Mutations in a nanobody designed against an Oceanicaulis response regulator

The target, a response regulator from an unclassified Oceanicaulis or possibly one domain of it, had this sequence: MTQSILFVEDDATDRMFLKLSLDDSNLDVEASYCEDGVQALEYLRSHEPPDLIVTDLSMPGMDGVELTQTLKSDESYCGIPVLMLSTSNNRSDVRRFYGKAGNAYIRKPDSPDGYQMVLSEISRFWFSVAESGA

The starting design was a nanobody (VHH) with this sequence: EVQLVESGGGLVQTGGSLRLSCTASGSISSFRIMGWYRQVPGTQYELVAGITRGGSIDYEDSVKGRFTISRDNAKNTLYLQMNSLKPEDTGMYYCAGLPRGSEEYSWGQGTQVTVSS

Co-folded model of the target and the binder:
């Protein structure tokens, strides 16, 4: 079965790197893209739940930690793994994310090849190794 | 080293349209990603529209529904169709792309777009 990922990323350049990485990969993944936490919540109300959610930290309106808290507090979505992909390696940001039941905090790569590697590892672990509540 | 040359900029009234062209000295299929960037005076470069070699496209929020990126491999040209132009779209527009085998973008010299009120 094709696996689904919802990406929540407000930066068009970073969204293009994600899209490039999926285009260049052999991953059987259906990706959807939202640009902030509010849009992500609206998307979830009108679509089948994704198998995995990957969010950025810094976004206008609802940031990635606020989004994580909202999803993990909702019985409809709390079983979906939520991963952070952020340029910040600030310990406070990392601890805040895990404190809201985030599933993994990943430092955002600075190159398309780095994005491809991260997506490959995320897919292998969450779709082939880990059991999720999705 | 592949050279990129933009054309099609100019002066246009609010609500008007322009079509930017970017011609590559080599094959545009050698780029993993290509895009249009703009610099409004006093700001950083921002991605306006991008397209991957596989055909995936994205746009900056402020231009969605008004601008369309496309490419013509036979003409070795990347396009940006700019409709419903606003004074805020005024700036220098650059074609840029990431060549296969490189970690650095190749950039054109830019073409000026000026939108009068």
């Amino acid at each position: 079965m094709t696996q689904s990922i919802l990406f929540v990323e407000d930066d068009a350049t970073d969204r293009m790197f994600l899209k490039l990485s999926l285009d260049d990969s052999n991953l059987d993944v259906e990706a959807s893209y939202c640009e902030d936490g509010v849009q992500a919540l609206e998307y979830l109300r009108s679509h089948e739940p994704p198998d995995l959610i990957v969010t950025d930290l810094s976004m206008p309106g609802m940031d990635g930690v606020e989004l994580t808290q909202t999803l993990k507090s909702d019985e409809s979505y709390c079983g979906i793994p939520v991963l952070m992909l952020s340029t910040s390696n600030n310990r406070s940001d990392v601890r805040r994310f895990y404190g809201k039941a985030g599933n993994a905090y990943i430092r955002k790569p600075d190159s398309p090849d780095g994005y491809q590697m991260v997506l490959s590892e995320i897919s292998r672990f969450w779709f082939s190794v880990a059991e999720s509540g999705a | 080293e592949v050279q990129l040359v933009e054309s099609g900029g100019g002066l246009v009234q609010t609500g008007g349209s322009l079509r930017l062209s970017c011609t590559a000295s080599g094959s545009i299929s050698s780029f993993r990603i290509m895009g249009w960037y703009r610099q409004v005076p006093g700001t950083q470069y921002e991605l306006v529209a991008g397209i991957t070699r596989g055909g995936s496209i994205d746009y900056e929020d402020s231009v969605k529904g008004r601008f369309t990126i496309s490419r013509d491999n036979a003409k070795n040209t990347l396009y940006l169709q700019m409709n419903s132009l606003k004074p805020e779209d005024t700036g220098m527009y650059y074609c840029a792309g990431l060549p296969r085998g490189s970690e650095e973008y190749s950039w054109g010299q830019g073409t000026q777009v000026t939108v009068s009120s």

Residues are numbered sequentially along each chain, without an antibody numbering scheme. All structures and binding effects described here were computed, and none was measured.

The site lay mainly on helices. On the target, A12, M16, L20 and P112 offered nonpolar surface, R15 and K19 carried positive charge, and D23, D24, E35 and D113 carried negative charge. The nanobody met the site with all three CDR loops and part of its framework, and this starting design served as the first running best.

Trial 1. The combination R32->L + T52->Q + G54->V + Y105->M was strongly disfavored by the calculation. In CDR1, R32 had lain against the target's L20 and formed salt bridges with its D24 and D113, while T52 in CDR2 had touched L20 and hydrogen-bonded to D23. The binder's G54 and Y105 had only grazed the target's D23 and F17, respectively. The variant could not be placed reliably on the target, and the four mutations could not be judged separately.

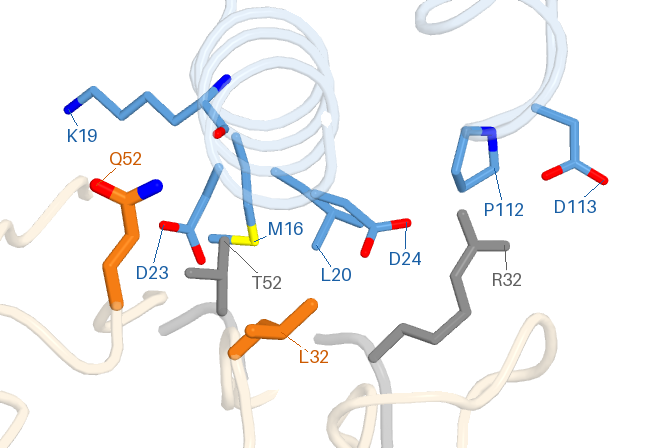
T52->Q and R32->L near the target's L20, D23, D24 and D113, with old side chains in gray, new ones in orange and target residues in blue. The close-ups each come from a single predicted structure, whose polar contacts are dashed; the text counts only contacts that most of the models share.

Trial 2. With R32->Y + S56->Q, predicted binding was greatly reduced, and no dependable complex emerged. S56 in CDR2 had rested on the target's K19 and hydrogen-bonded to its D23. Glutamine can also form hydrogen bonds but has a longer reach, and tyrosine cannot replace arginine's salt bridges. Either mutation could have been responsible.

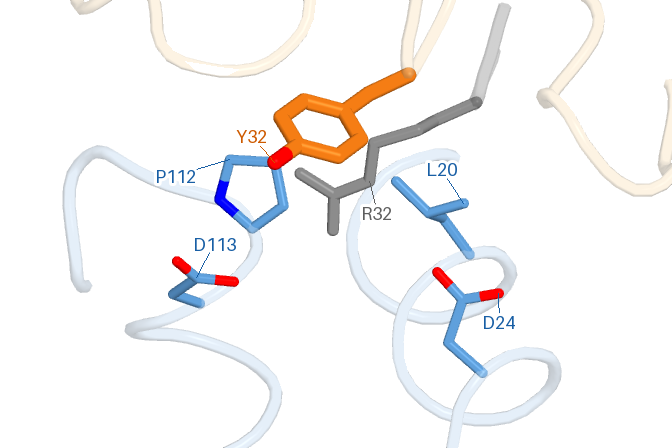
R32->Y with the target's L20, D24, P112 and D113.

Trial 3. The calculation weighed heavily against R32->F + I51->V, for which the binding position was uncertain. I51 in CDR2 had made only marginal contact with the target's M16, and valine shortened it by one carbon. Placing an uncharged ring at binder position 32, beside two target aspartates, seemed the likelier cause, although the pair did not establish this.

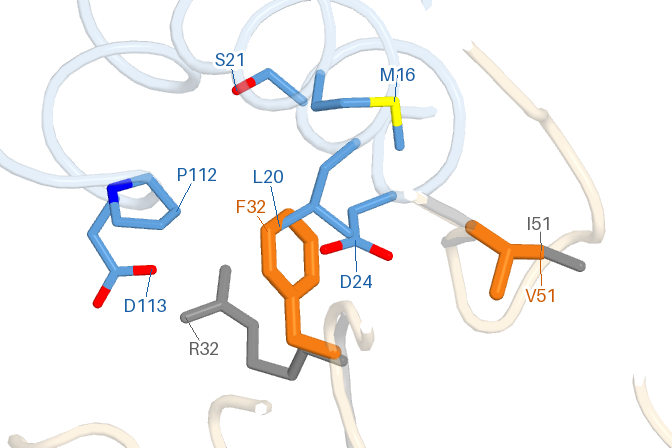
R32->F and I51->V near the target's M16, L20, D24 and D113, with the variant laid onto the earlier design's pose.

Trial 4. I57->E + D58->Y + L98->M + Y105->H sharply reduced predicted binding and left no credible arrangement of the two proteins. In CDR2, I57 had hydrogen-bonded through its backbone to the target's K19. D58 had packed against the target's R15 and M16 and formed salt bridges with R15 and K19, while L98 in CDR3 had contacted the target's P112. Removing the acid between two basic residues was a plausible cause, but three other mutations accompanied it.

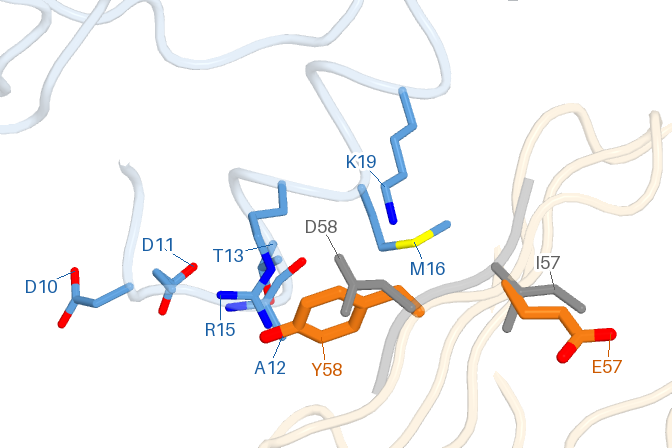
D58->Y and I57->E near the target's R15, M16 and K19, with the variant superposed on the earlier design's pose.

Trial 5. R32->L alone was strongly disfavored by the calculation. Leucine might have suited the target's L20, but it had no charge to offer D24 or D113, and the complex could no longer be modelled with confidence. This suggested that nonpolar contact could not substitute for charge pairing here. The mutation was also sufficient by itself to give an outcome like that of trial 1.

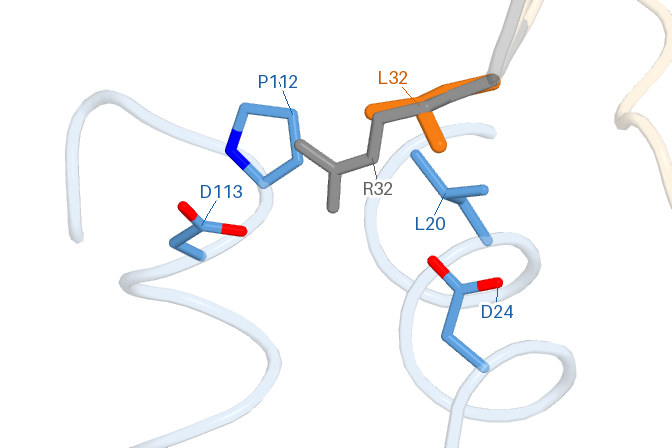
R32->L with the target's L20, D24, P112 and D113, the variant being laid onto the earlier design's pose.

Trial 6. Predicted binding fell steeply with G50->A. This CDR2 glycine had only brushed the target's M16, yet adding one methyl group left the nanobody without a well-defined placement. So light a contact did not explain the result. The glycine may have left room for M16 or for neighboring binder side chains.

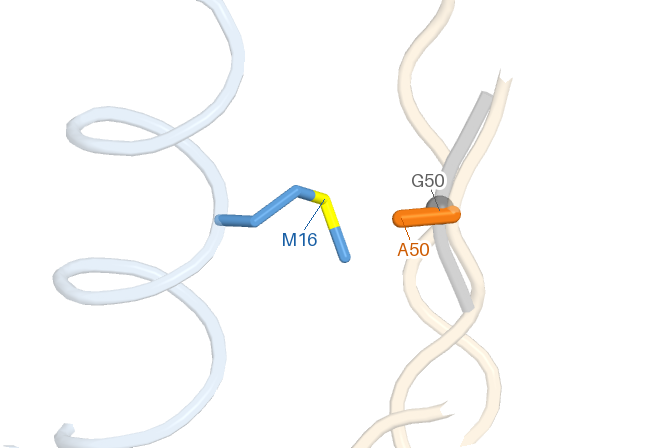
G50->A beside the target's M16.

Trial 7. R32->Y, now by itself, greatly reduced predicted binding and yielded no trustworthy complex. Tyrosine offered a broad ring and a hydrogen-bonding hydroxyl, but no positive charge for the target's D24 and D113. Together with trial 5, this pointed to arginine's charge, perhaps helped by its reach, as the useful property.

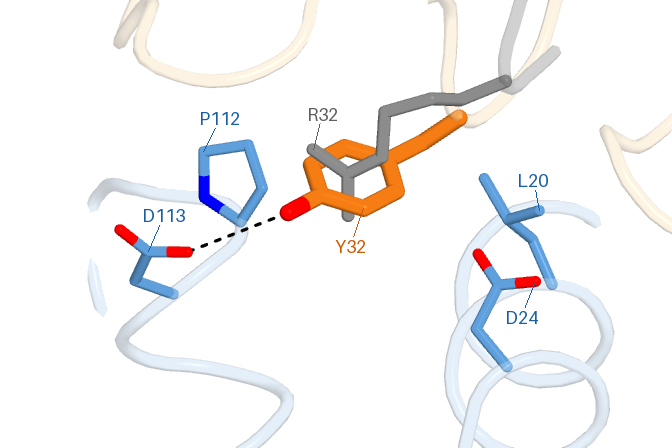
R32->Y facing the target's L20, D24, P112 and D113.

Trial 8. R32->Q + G50->W + D58->Q + Y105->I was disfavored by a wide margin in the calculation. The two glutamines removed the charges that had paired with the target's D24 and D113 on one side and its R15 and K19 on the other. Tryptophan also added bulk near the target's M16, where even alanine had been poorly tolerated. No reliable structure was available to distinguish these possible causes.

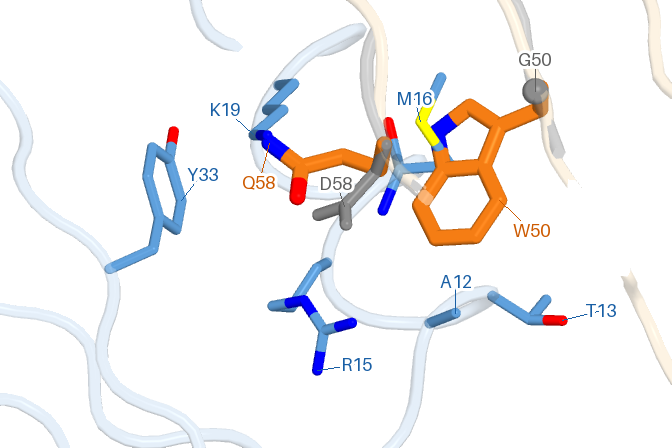
D58->Q and G50->W near the target's R15, M16 and K19, with the variant overlaid on the earlier design's pose.

Trial 9. R53->G improved predicted binding, and the variant became the running best. Neither arginine nor glycine at this CDR2 position made a consistent contact with the target, so direct interactions did not account for the gain. An indirect effect on the loop's shape was possible.

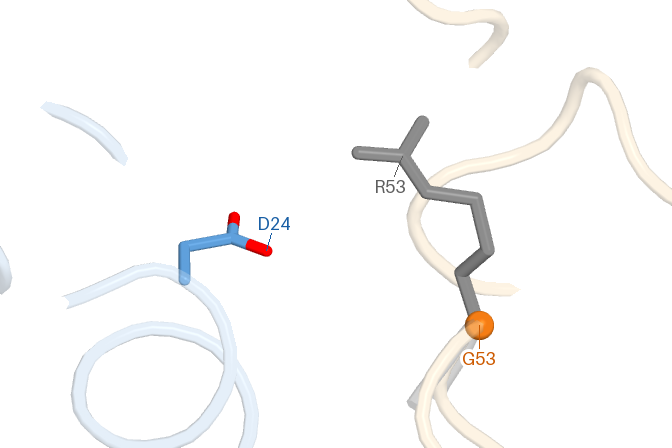
R53->G near the target's D24.

Trial 10. Applied to the new running best, S56->W was disfavored by the calculation. The tryptophan spread over the target's R15, M16, K19 and Y33, but serine's hydrogen bond to D23 disappeared. The binder's T52 also lost its contacts with L20 and D23, its framework residue L47 lost M16, and its D58 came close to the like-charged E35 of the target. The large ring apparently gained contacts of its own by displacing its neighbors.

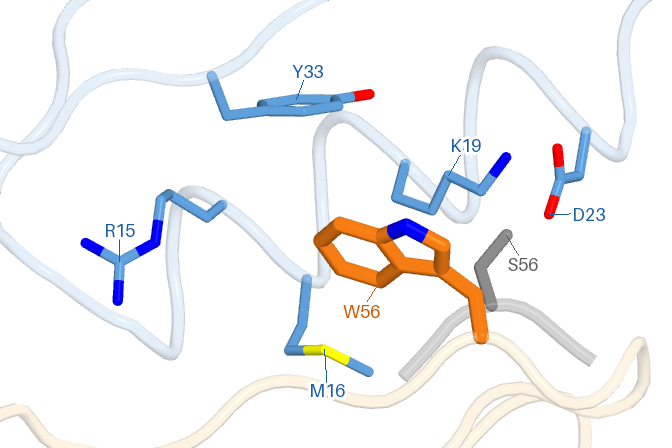
S56->W among the target's R15, M16, K19, D23 and Y33.

Trial 11. For R32->W + D58->G, predicted binding was severely reduced, and the nanobody's position was unresolved. As in trial 8, the binder gave up both the arginine facing the target's acidic pair and the aspartate facing its basic pair. Since replacing R32 had already been damaging alone, the pair said little about D58 itself.

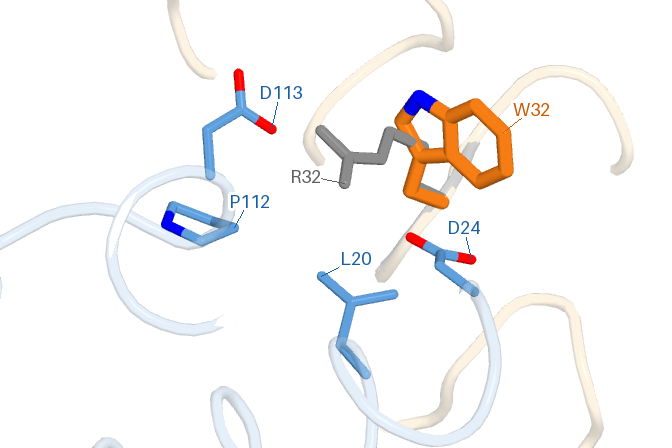
R32->W near the target's L20, D24, P112 and D113, with the variant placed on the earlier design's pose.

Trial 12. I33->M + T52->V was strongly favored by the calculation and joined R53->G in the running best. In CDR1, M33 kept isoleucine's contacts with the target's M16 and L20 and also reached F17. V52, similar in shape to threonine but without its hydroxyl, packed against the target's K19, L20 and D23. The hydrogen bonds from the binder's T52 and S56 to D23 were lost, but the backbone at G53 and G54 now bonded to that aspartate. The binder's E103 also gained a hydrogen bond to the target's S111. Closer nonpolar packing and a reseated CDR2 probably contributed, though neither mutation could be credited alone.

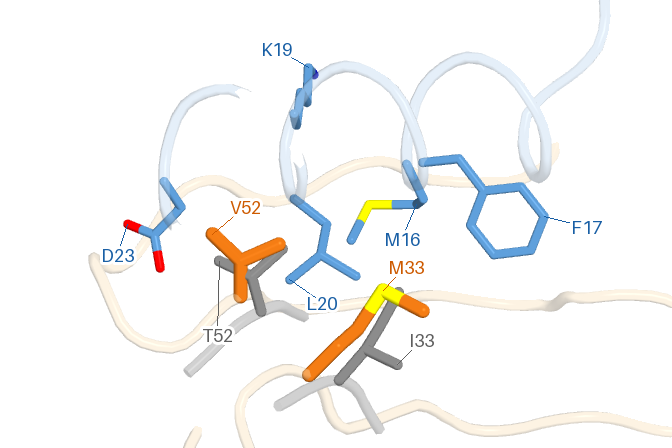
T52->V and I33->M with the target's M16, F17, K19, L20 and D23.

Trial 13. I57->L left predicted binding essentially unchanged and was not carried forward. Leucine preserved the hydrogen bond to the target's K19, as expected for a bond made by the backbone. The bond between the binder's G53 and the target's D23 was lost without evident cost.

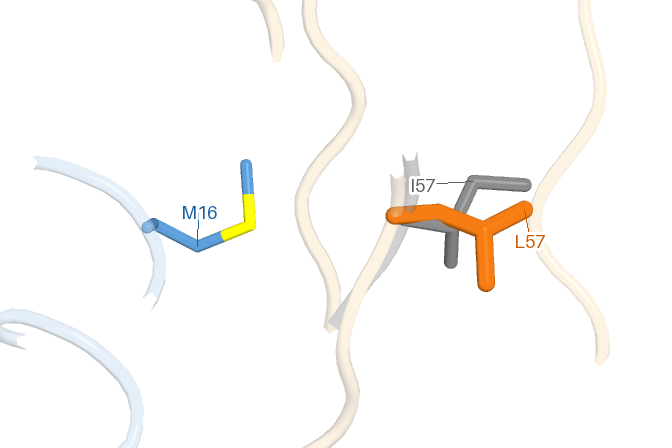
I57->L near the target's M16.

Trial 14. V52->A produced a large reduction in predicted binding, with no convincing complex. Alanine lacked the two methyl branches with which valine had packed against the target's K19, L20 and D23. Since threonine had also supported a complex, the position appeared to need enough volume to fill this space, and nonpolar character alone was insufficient.

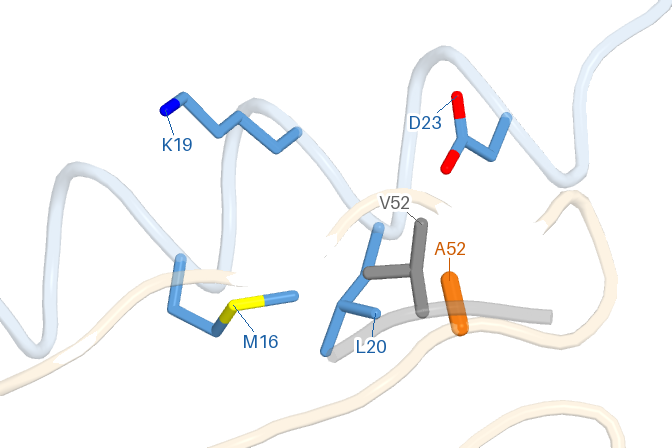
V52->A beside the target's M16, K19, L20 and D23.

Trial 15. The calculation strongly disfavored G54->I + Y105->R. Neither new residue held a lasting contact, and the backbone bonds from binder positions 53 and 54 to the target's D23 both vanished. The binder's R32 lost the target's L20 and D113, while its V52 gained M16. Isoleucine, branched close to the backbone, may have distorted the CDR2 turn, but removing the CDR3 tyrosine near the target's F17 could equally have mattered.

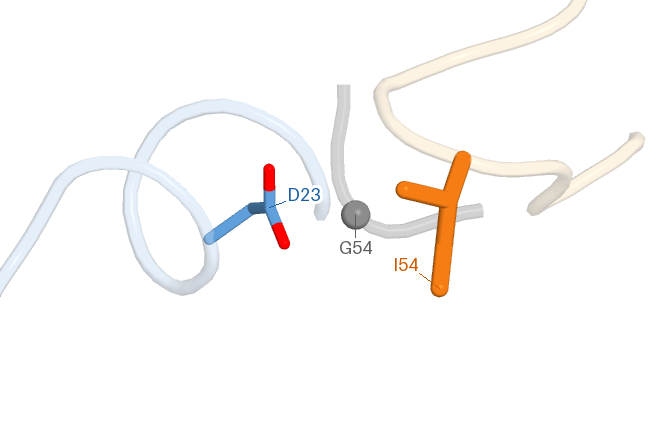
G54->I beside the target's D23.

Trial 16. G53->R + G54->R + L98->I + E103->W was favored by the calculation and became the running best. In CDR3, E103 had hydrogen-bonded to the target's S111 but had also pressed against the like-charged D113. Tryptophan gave up that bond, removed the likely repulsion and covered the target's L20, P112, D113 and Q116, while I98 retained contact with P112. Both new arginines kept the backbone bonds to the target's D23, and R54 also packed against it, so glycine was not required at either position. The binder's R32 lost L20 and D113 but kept its salt bridge to D24, and M33 lost F17. W103 offered the clearest structural explanation for the gain, although its effect was not isolated.

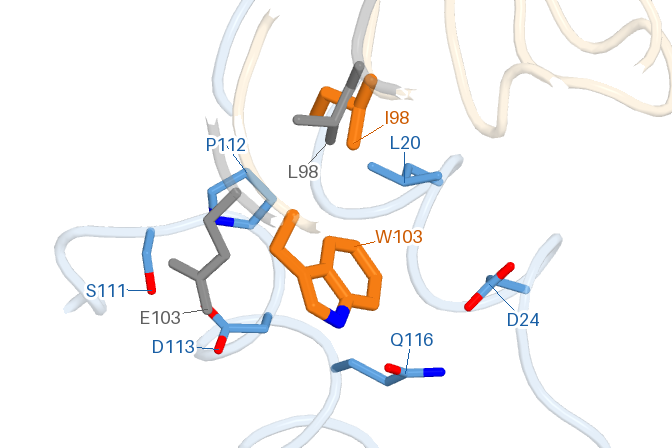
E103->W and L98->I with the target's L20, S111, P112, D113 and Q116.

The design from trial 16 was the best overall, with a confidently modelled interface and predicted binding greatly improved over the start. Because position 53 had returned to arginine, its net mutations were I33->M + T52->V + G54->R + L98->I + E103->W.

Its sequence was: EVQLVESGGGLVQTGGSLRLSCTASGSISSFRMMGWYRQVPGTQYELVAGIVRRGSIDYEDSVKGRFTISRDNAKNTLYLQMNSLKPEDTGMYYCAGIPRGSWEYSWGQGTQVTVSS

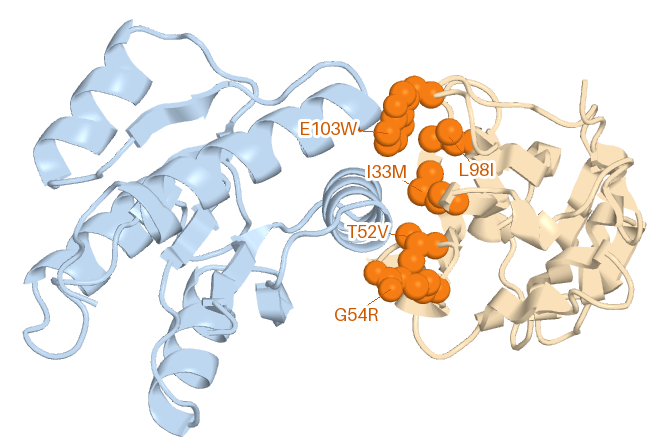
The whole final complex, with the target in pale blue, the binder in pale orange and side chains that differ from the start as orange spheres.

Overall, the predictions favored a binder with a nonpolar center flanked by complementary charges. At the center, methionine at position 33 covered the target's M16 and L20, valine at 52 filled the space beside K19, L20 and D23, and L47 lay on A12, T13 and M16. In CDR3, the preferred design placed isoleucine at 98 on the target's P112, tryptophan at 103 across L20, P112, D113 and Q116, and tyrosine at 105 on F17.

On the flanks, the predictions favored arginine at binder position 32, paired with the target's D24. The binder's D58 bridged R15 and K19 in the best design, although it was never varied alone, and its K64 paired with E35. The CDR2 backbone supplied hydrogen bonds to the target's D23 from positions 53 and 54, to K19 from 57 and to R15 from 59. The clearest things to avoid in the binder were an uncharged residue at 32, even a small side chain at 50, too little volume at 52 and a bulky ring at 56. With less certainty, the predictions also argued against a β-branched residue at 54 and an acid at 103 beside the target's D113.